User: What surface does this minibinder cover on its target, an eL8/eL30/eS12/Gadd45 domain-containing ribosomal protein from Staphylococcus felis?

Target: MNHQSFLNFLGIAMRAGKVKTGEAVILTELKKKQLKLVLIAKDASKNTQHQMINKCNTYQIPYRIVCDRFELGNALGKSARVNVGITDQGFAKKLISMIDE

Starting binder: SAEERVEAYYREYLEKLGGDALKRDMLRAQLEMLRIEARQEGKTPEEFAREAIEAIRSLYEYIKDMKDPEARERMARRLEAMRRRIRAAQ

Computed backbone of the complex, before any changes:
Amino acid sequence: MNHQSFLNFLGIAMRAGKVKTGEAVILTELKKKQLKLVLIAKDASKNTQHQMINKCNTYQIPYRIVCDRFELGNALGKSARVNVGITDQGFAKKLISMIDE
Amino acid sequence: SAEERVEAYYREYLEKLGGDALKRDMLRAQLEMLRIEARQEGKTPEEFAREAIEAIRSLYEYIKDMKDPEARERMARRLEAMRRRIRAAQ
Repeated sequence: MNHQSFLNFLGIAMRAGKVKTGEAVILTELKKKQLKLVLIAKDASKNTQHQMINKCNTYQIPYRIVCDRFELGNALGKSARVNVGITDQGFAKKLISMIDE
Repeated sequence: SAEERVEAYYREYLEKLGGDALKRDMLRAQLEMLRIEARQEGKTPEEFAREAIEAIRSLYEYIKDMKDPEARERMARRLEAMRRRIRAAQ
């Protein structure tokens, strides 16, 4: 995966209003079926990763473990983020294709 | 009281970090960025408190056992980047 291209595209998704952050917000949006992808930071604790993965599996939403929390936060113009939700299918598909390359 | 809860939580984790100035400064900078974000985004006190407590705990868990010199150097560079953003927001 080309990390810089991925992070740049994540920033585009944020500016387009297609990104949610914060564990509580992401859990709410998962329950509403409003998320198309969840990104989880590589440096999140095992407990944090497992809890979010379990929720994604419960609501049948794809997830990927990528980047560290500072890379994710910086791409969004924010402080460190361990969970990032994508609300748009088009952005989600492109981000997944970049990760899986 | 939402602010008082955040301050109490922050102080507790700050004490757990002991005298490690770099780690303490990281936690402080994270909280300040979260306050700036909350103001800019119009978050309620309860929304801010929930997010801040989560972020403080998460960052503490990430940094508490960090001793590797290269990891610490990366942390110092991230701290400086955070400080620039805090200054720019003032």

Model: It covers the target's helical residues E23, A24, R69 and F70 and the loops around S45 and K78 to R81, using its second, third and fourth helices. Every structure and outcome here comes from a prediction model, with nothing measured in a lab. Each step is compared with the parent sequence, the best design so far.

User: What does E37R+S58D do? Binder E37 hydrogen-bonds to target S79, touches K78 and forms a salt bridge with R81, while binder S58 hydrogen-bonds to target R69.

Model: The pair is predicted to destabilize the complex severely and is dropped. No reliable pose emerges. An arginine beside the target's K78 and R81 probably meets repulsion, though neither change is tested alone.

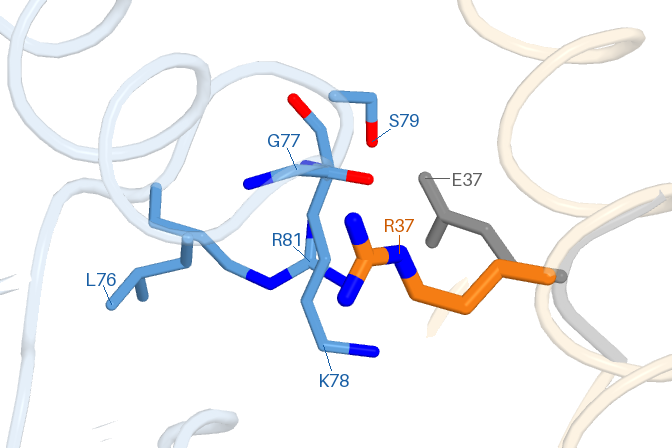
E37R laid onto the earlier pose near target K78, S79 and R81, with the old side chain gray, the new one orange and target residues blue. In every panel, a dashed line is a polar contact in that particular model; some don't hold up in repeat predictions, and the text doesn't count them.

User: And Y62D? The tyrosine rests against the target's D43, R69 and F70.

Model: It is predicted to be tolerated, with no gain, so the parent sequence stays. The aspartate pairs with target R69 and hydrogen-bonds to S45 and T48, while binder R85 loses its backbone bonds to target G77 and K78. Gains and losses may cancel.

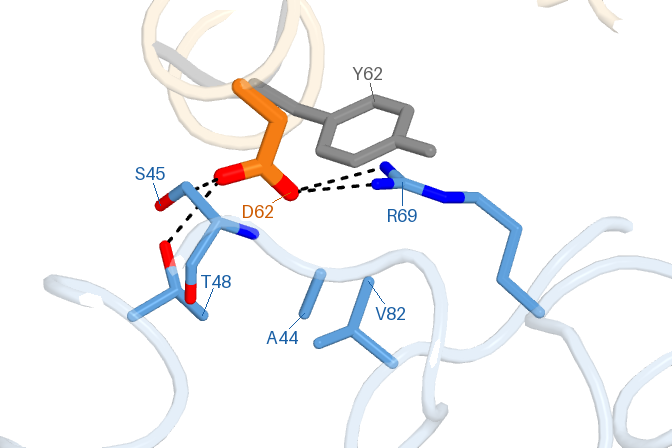
Y62D near target S45, T48 and R69, with the old binder laid onto the new pose.

User: How about M33E+E54Q? Binder M33 touches target S79, and binder E54 lies against the similarly charged target E23.

Model: Predicted binding is about the same, and neither is kept. E33 still touches target S79, and Q54 hydrogen-bonds to target E23. Removing that like-charge pairing brings no net benefit in this combination.

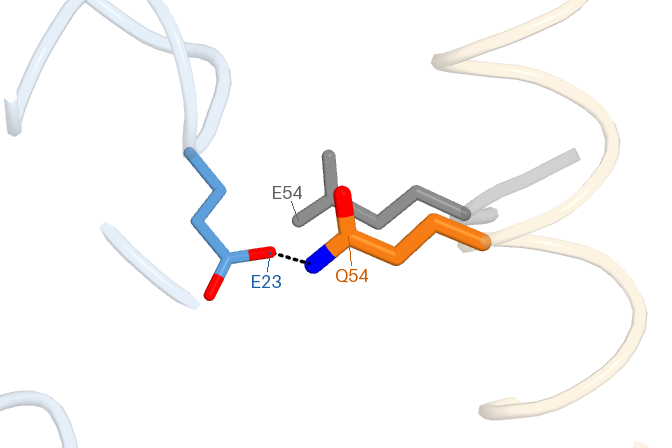
E54Q beside target E23.

User: What about Y13L+S58D? Y13, in the binder's first helix, has no lasting target contact, and S58 bonds to target R69.

Model: Together they are predicted to stabilize the complex, and both enter the parent sequence. L13 stays off the interface, D58 keeps only a bond from its backbone to target R69, and binder E54 gains one to the backbone of target A24. An acid may suit R69's surroundings, but the credit cannot be divided. This does point to E37R as the likelier problem earlier.

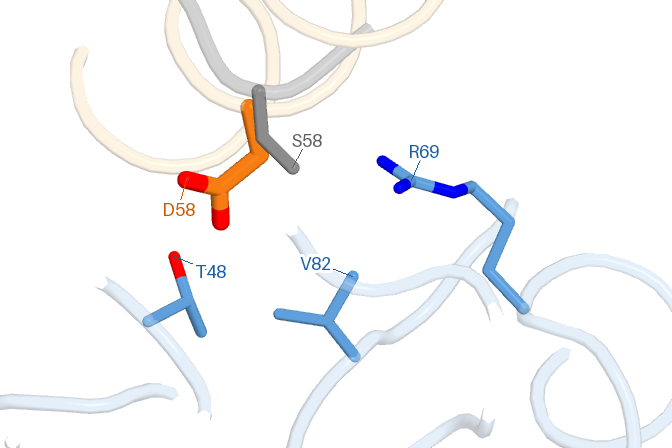
S58D near target T48, R69 and V82.

User: What happens with R78A? This fourth-helix arginine forms a salt bridge with target D68 and leans on F70.

Model: Predicted binding is weaker, so R78 stays. Alanine still touches target F70 but cannot pair with D68, and binder E37 loses a bond to target S79. New contacts elsewhere apparently do not make up for this.

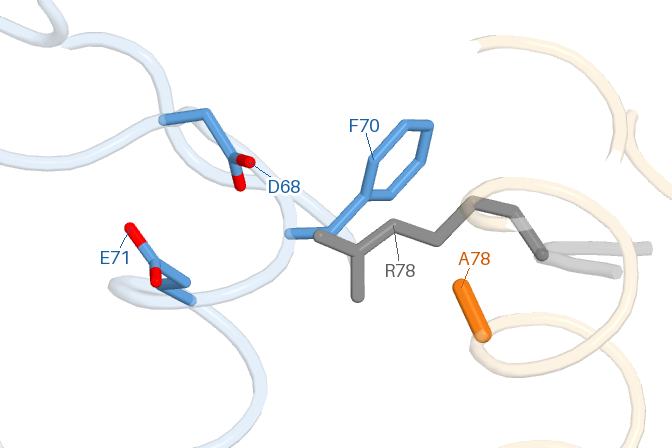
R78A near target D68, F70 and E71.

User: And Y62F, at the tyrosine lying against target D43, R69 and F70?

Model: This is computed to be favorable and is carried forward. Phenylalanine touches the same residues, so the contacts don't explain the gain. Possibly the hydroxyl was costly to bury against the target.

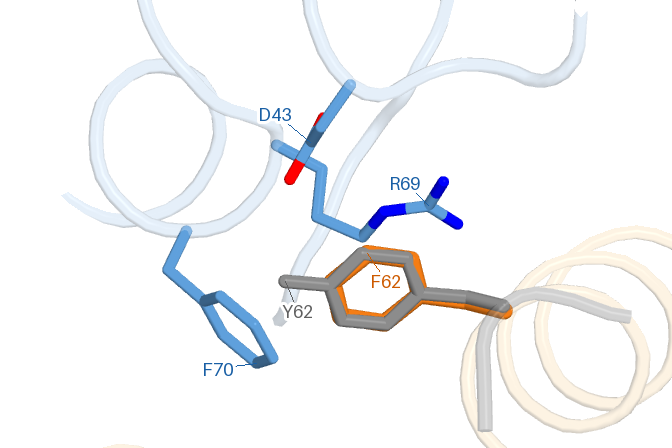
Y62F against target D43, R69 and F70.

User: What about R78Y, again replacing the partner of target D68 and F70?

Model: It is predicted to be very damaging and is discarded. The ring touches target F70, but the D68 salt bridge is gone. As with alanine, contact without positive charge seems insufficient.

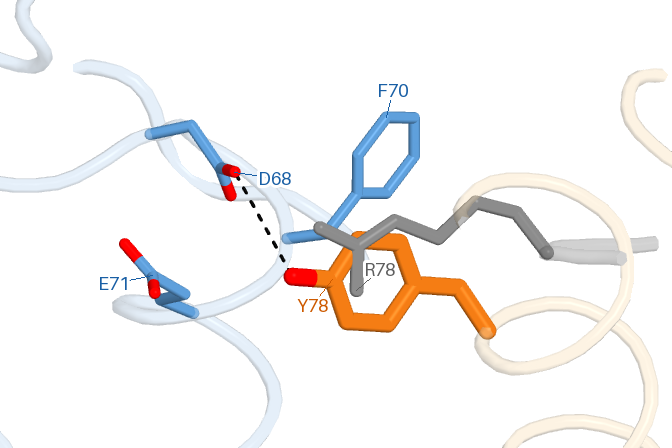
R78Y near target D68, F70 and E71.

User: How does E41A fare? This second-helix glutamate forms a salt bridge with target K78.

Model: Predicted binding is much weaker, and E41 is retained. Alanine makes no lasting contact with the target, which suggests that this charge pair is an important anchor.

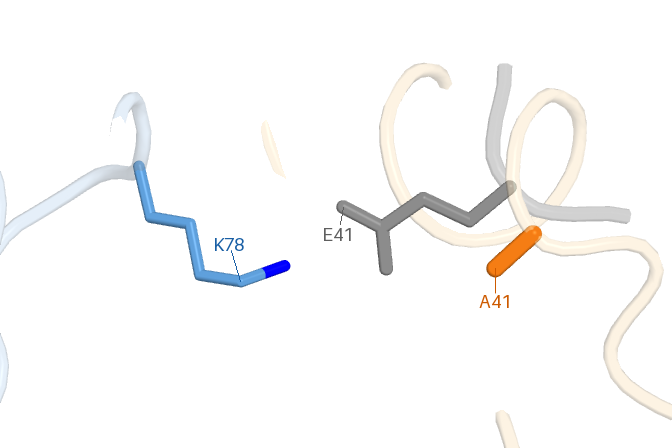
E41A near target K78.

User: And Q30F+F62M? Binder Q30 hydrogen-bonds to target S79, and binder F62 sits against target D43, R69 and F70.

Model: The combination is computed to be unfavorable and is left out. F30 touches target A80 but lacks the S79 bond, and M62 reaches only target D43. Either loss could outweigh the bonds that binder D58 gains to target S45 and T48.

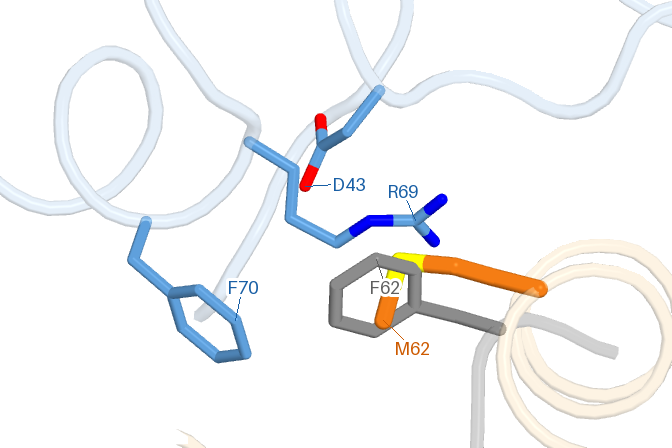
F62M near target D43, R69 and F70.

User: What does E51R do? This third-helix glutamate only grazes target R81.

Model: It is predicted to be highly harmful, and E51 stays. The model finds no dependable pose. Putting a positive charge near target R81 probably turns attraction into repulsion, so even a light contact can restrict what fits.

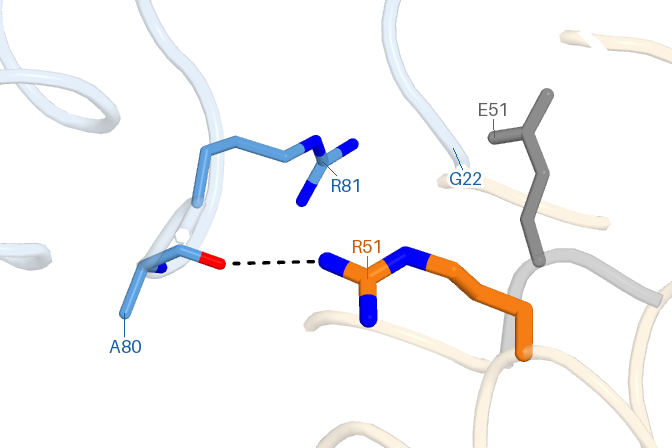
E51R near target G22, A80 and R81.

User: How about E54Q+R78Q? Binder E54 touches target G22 and E23 and bonds to the backbone of E23 and A24. Binder R78 meets target D68 and F70.

Model: They are predicted to destabilize the complex greatly, so neither is adopted. Q54 loses the backbone bonds and merely brushes target E23, while Q78 keeps target F70 but loses D68. The lost salt bridge fits the other R78 results, although E54Q may also contribute.

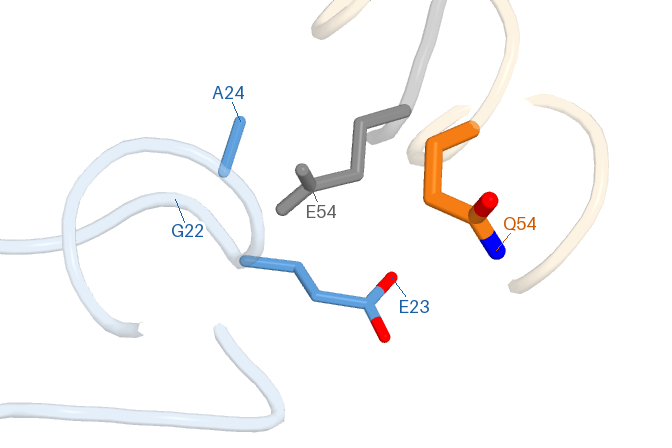
E54Q near target G22, E23 and A24.

User: And R50L? This third-helix arginine rests on target A24.

Model: The change is predicted to be advantageous and joins the parent sequence. Leucine also rests on target A24, plausibly a better match for its methyl group. Binder D58 gains bonds to target S45 and T48 and gives up its backbone bond to R69, while binder F62 leaves target F70. That rearrangement may be part of the benefit.

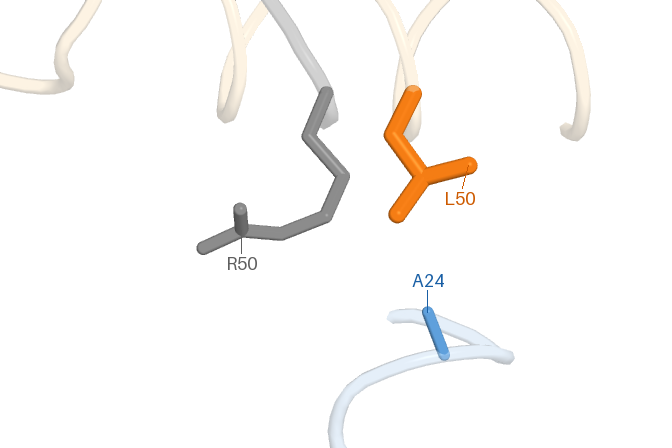
R50L beside target A24.

User: What about R85Y? This fourth-helix arginine lightly brushes target N74, G77, K78 and S79.

Model: Predicted binding is weaker, so R85 remains. Tyrosine holds no lasting target contact, and binder F62 loses touch with target R69. The flexible arginine probably reaches the loop's backbone oxygens more easily.

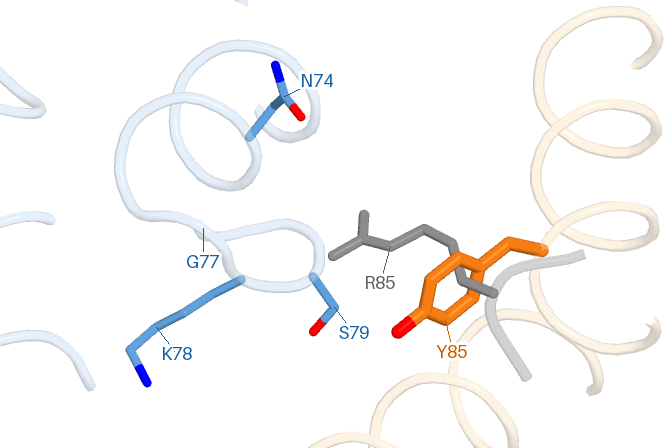
R85Y near target N74, G77, K78 and S79.

User: What comes of L59F? This third-helix leucine is only just in reach of target R69.

Model: It is predicted to be harmful and is not kept. The ring contacts target R69, F70 and A80, and binder F62 and M75 meet F70 as binder M26 leaves it. The added contacts don't explain the result, though crowding is possible.

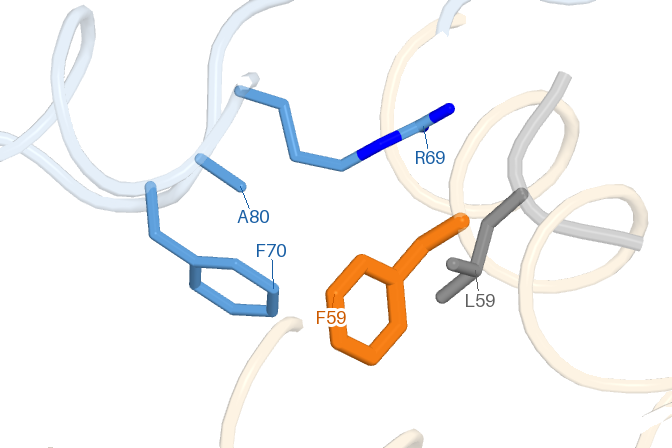
L59F near target R69, F70 and A80.

User: And A71L? This alanine in the binder's fourth helix has no lasting target contact.

Model: It is predicted to be helpful and is carried forward. Leucine also stays clear of the target, but binder M75 and M82 now lie against target F70 in place of binder M26. The effect is probably indirect, through how the fourth helix sits.

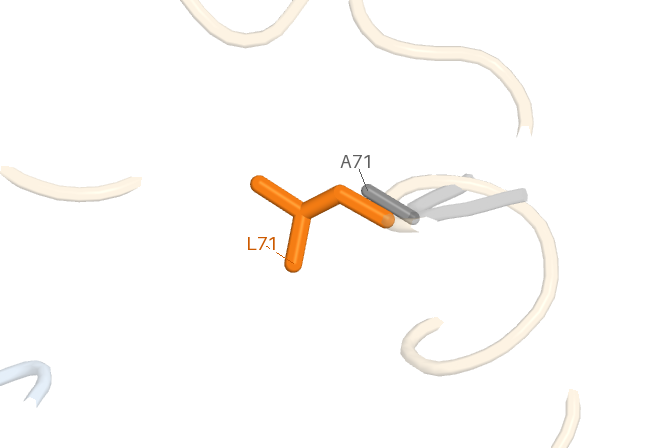
A71L, with no target residue close enough to be drawn.

User: How does E61R+F62M do? Binder E61 hydrogen-bonds to target S45, and binder F62 touches target D43 and R69.

Model: The pair is computed to be strongly unfavorable and is dropped. R61 only skims target S45, N47 and T48, and binder D58 and Q30 lose their bonds to target S45 and S79, respectively. M62 touches target D43, R69 and F70. Disrupted bonding around S45 is a likely cause, but neither change is isolated.

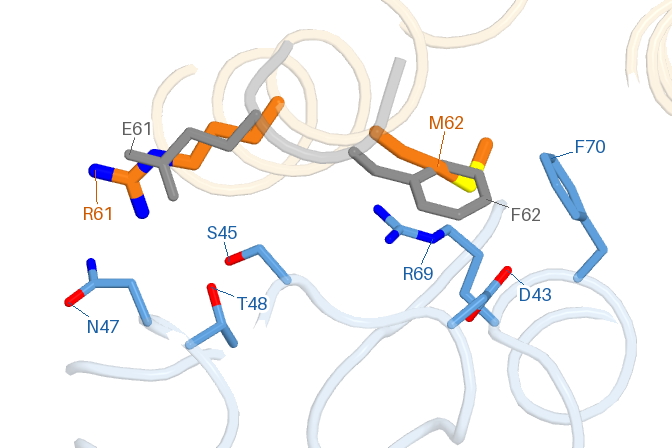
E61R+F62M near target D43, S45, T48, R69 and F70.

User: What about D58N? The aspartate hydrogen-bonds to target S45 and T48, forms a salt bridge with R69 and touches V82.

Model: Predicted binding is far weaker, so D58 stays. Asparagine makes only a bond from its backbone to target R69, and other binder contacts with target A24, F70 and S79 disappear. Since the two side chains are similar in size, the negative charge is probably what matters.

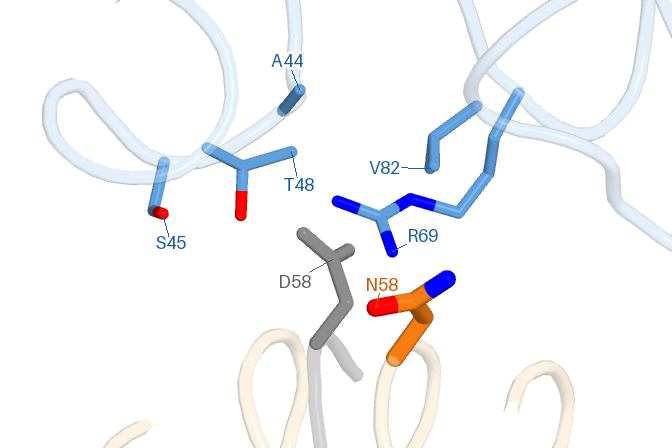
D58N near target S45, T48, R69 and V82.

User: Which design is best overall?

Model: The one carrying Y13L+R50L+S58D+Y62F+A71L. Its predicted binding is much stronger than that of the starting binder, and its modelled interface is confident.

Final binder: SAEERVEAYYRELLEKLGGDALKRDMLRAQLEMLRIEARQEGKTPEEFALEAIEAIRDLYEFIKDMKDPELRERMARRLEAMRRRIRAAQ

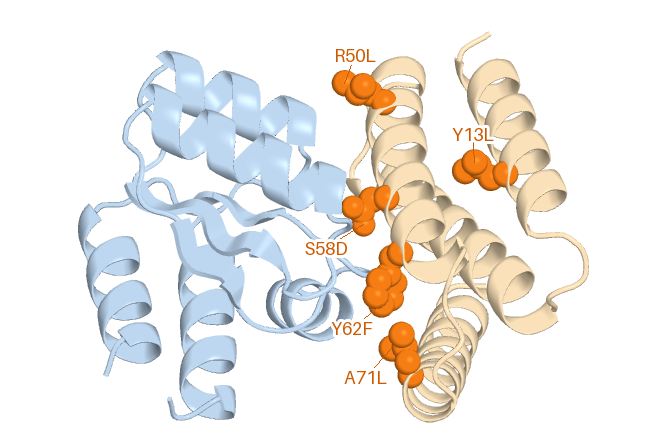
The final complex, with the target pale blue, the binder pale orange and side chains that differ from the start as orange spheres.

User: What does this target want from a binder?

Model: The predictions favor matched charges. Binder D58 engages the target's S45, T48 and R69, E41 pairs with target K78, E51 with target R81, and R78 with target D68. Acids also appear suitable at binder 37, facing target S79 and R81, and at binder 54 and 61, facing the target's E23–A24 backbone and S45, though these were changed only in pairs.

They also favor nonpolar side chains in particular places: leucine at binder 50 against target A24, phenylalanine at 62 against target D43 and R69, and leucine at 71, which may help the binder's methionines cover target F70. Binder R85 is preferred over tyrosine beside the target's K78 loop.

The predictions argue against adding positive charge near target R81, removing the charge at binder 41, 58 or 78, and putting a bulky ring at binder 59 just to gain contact.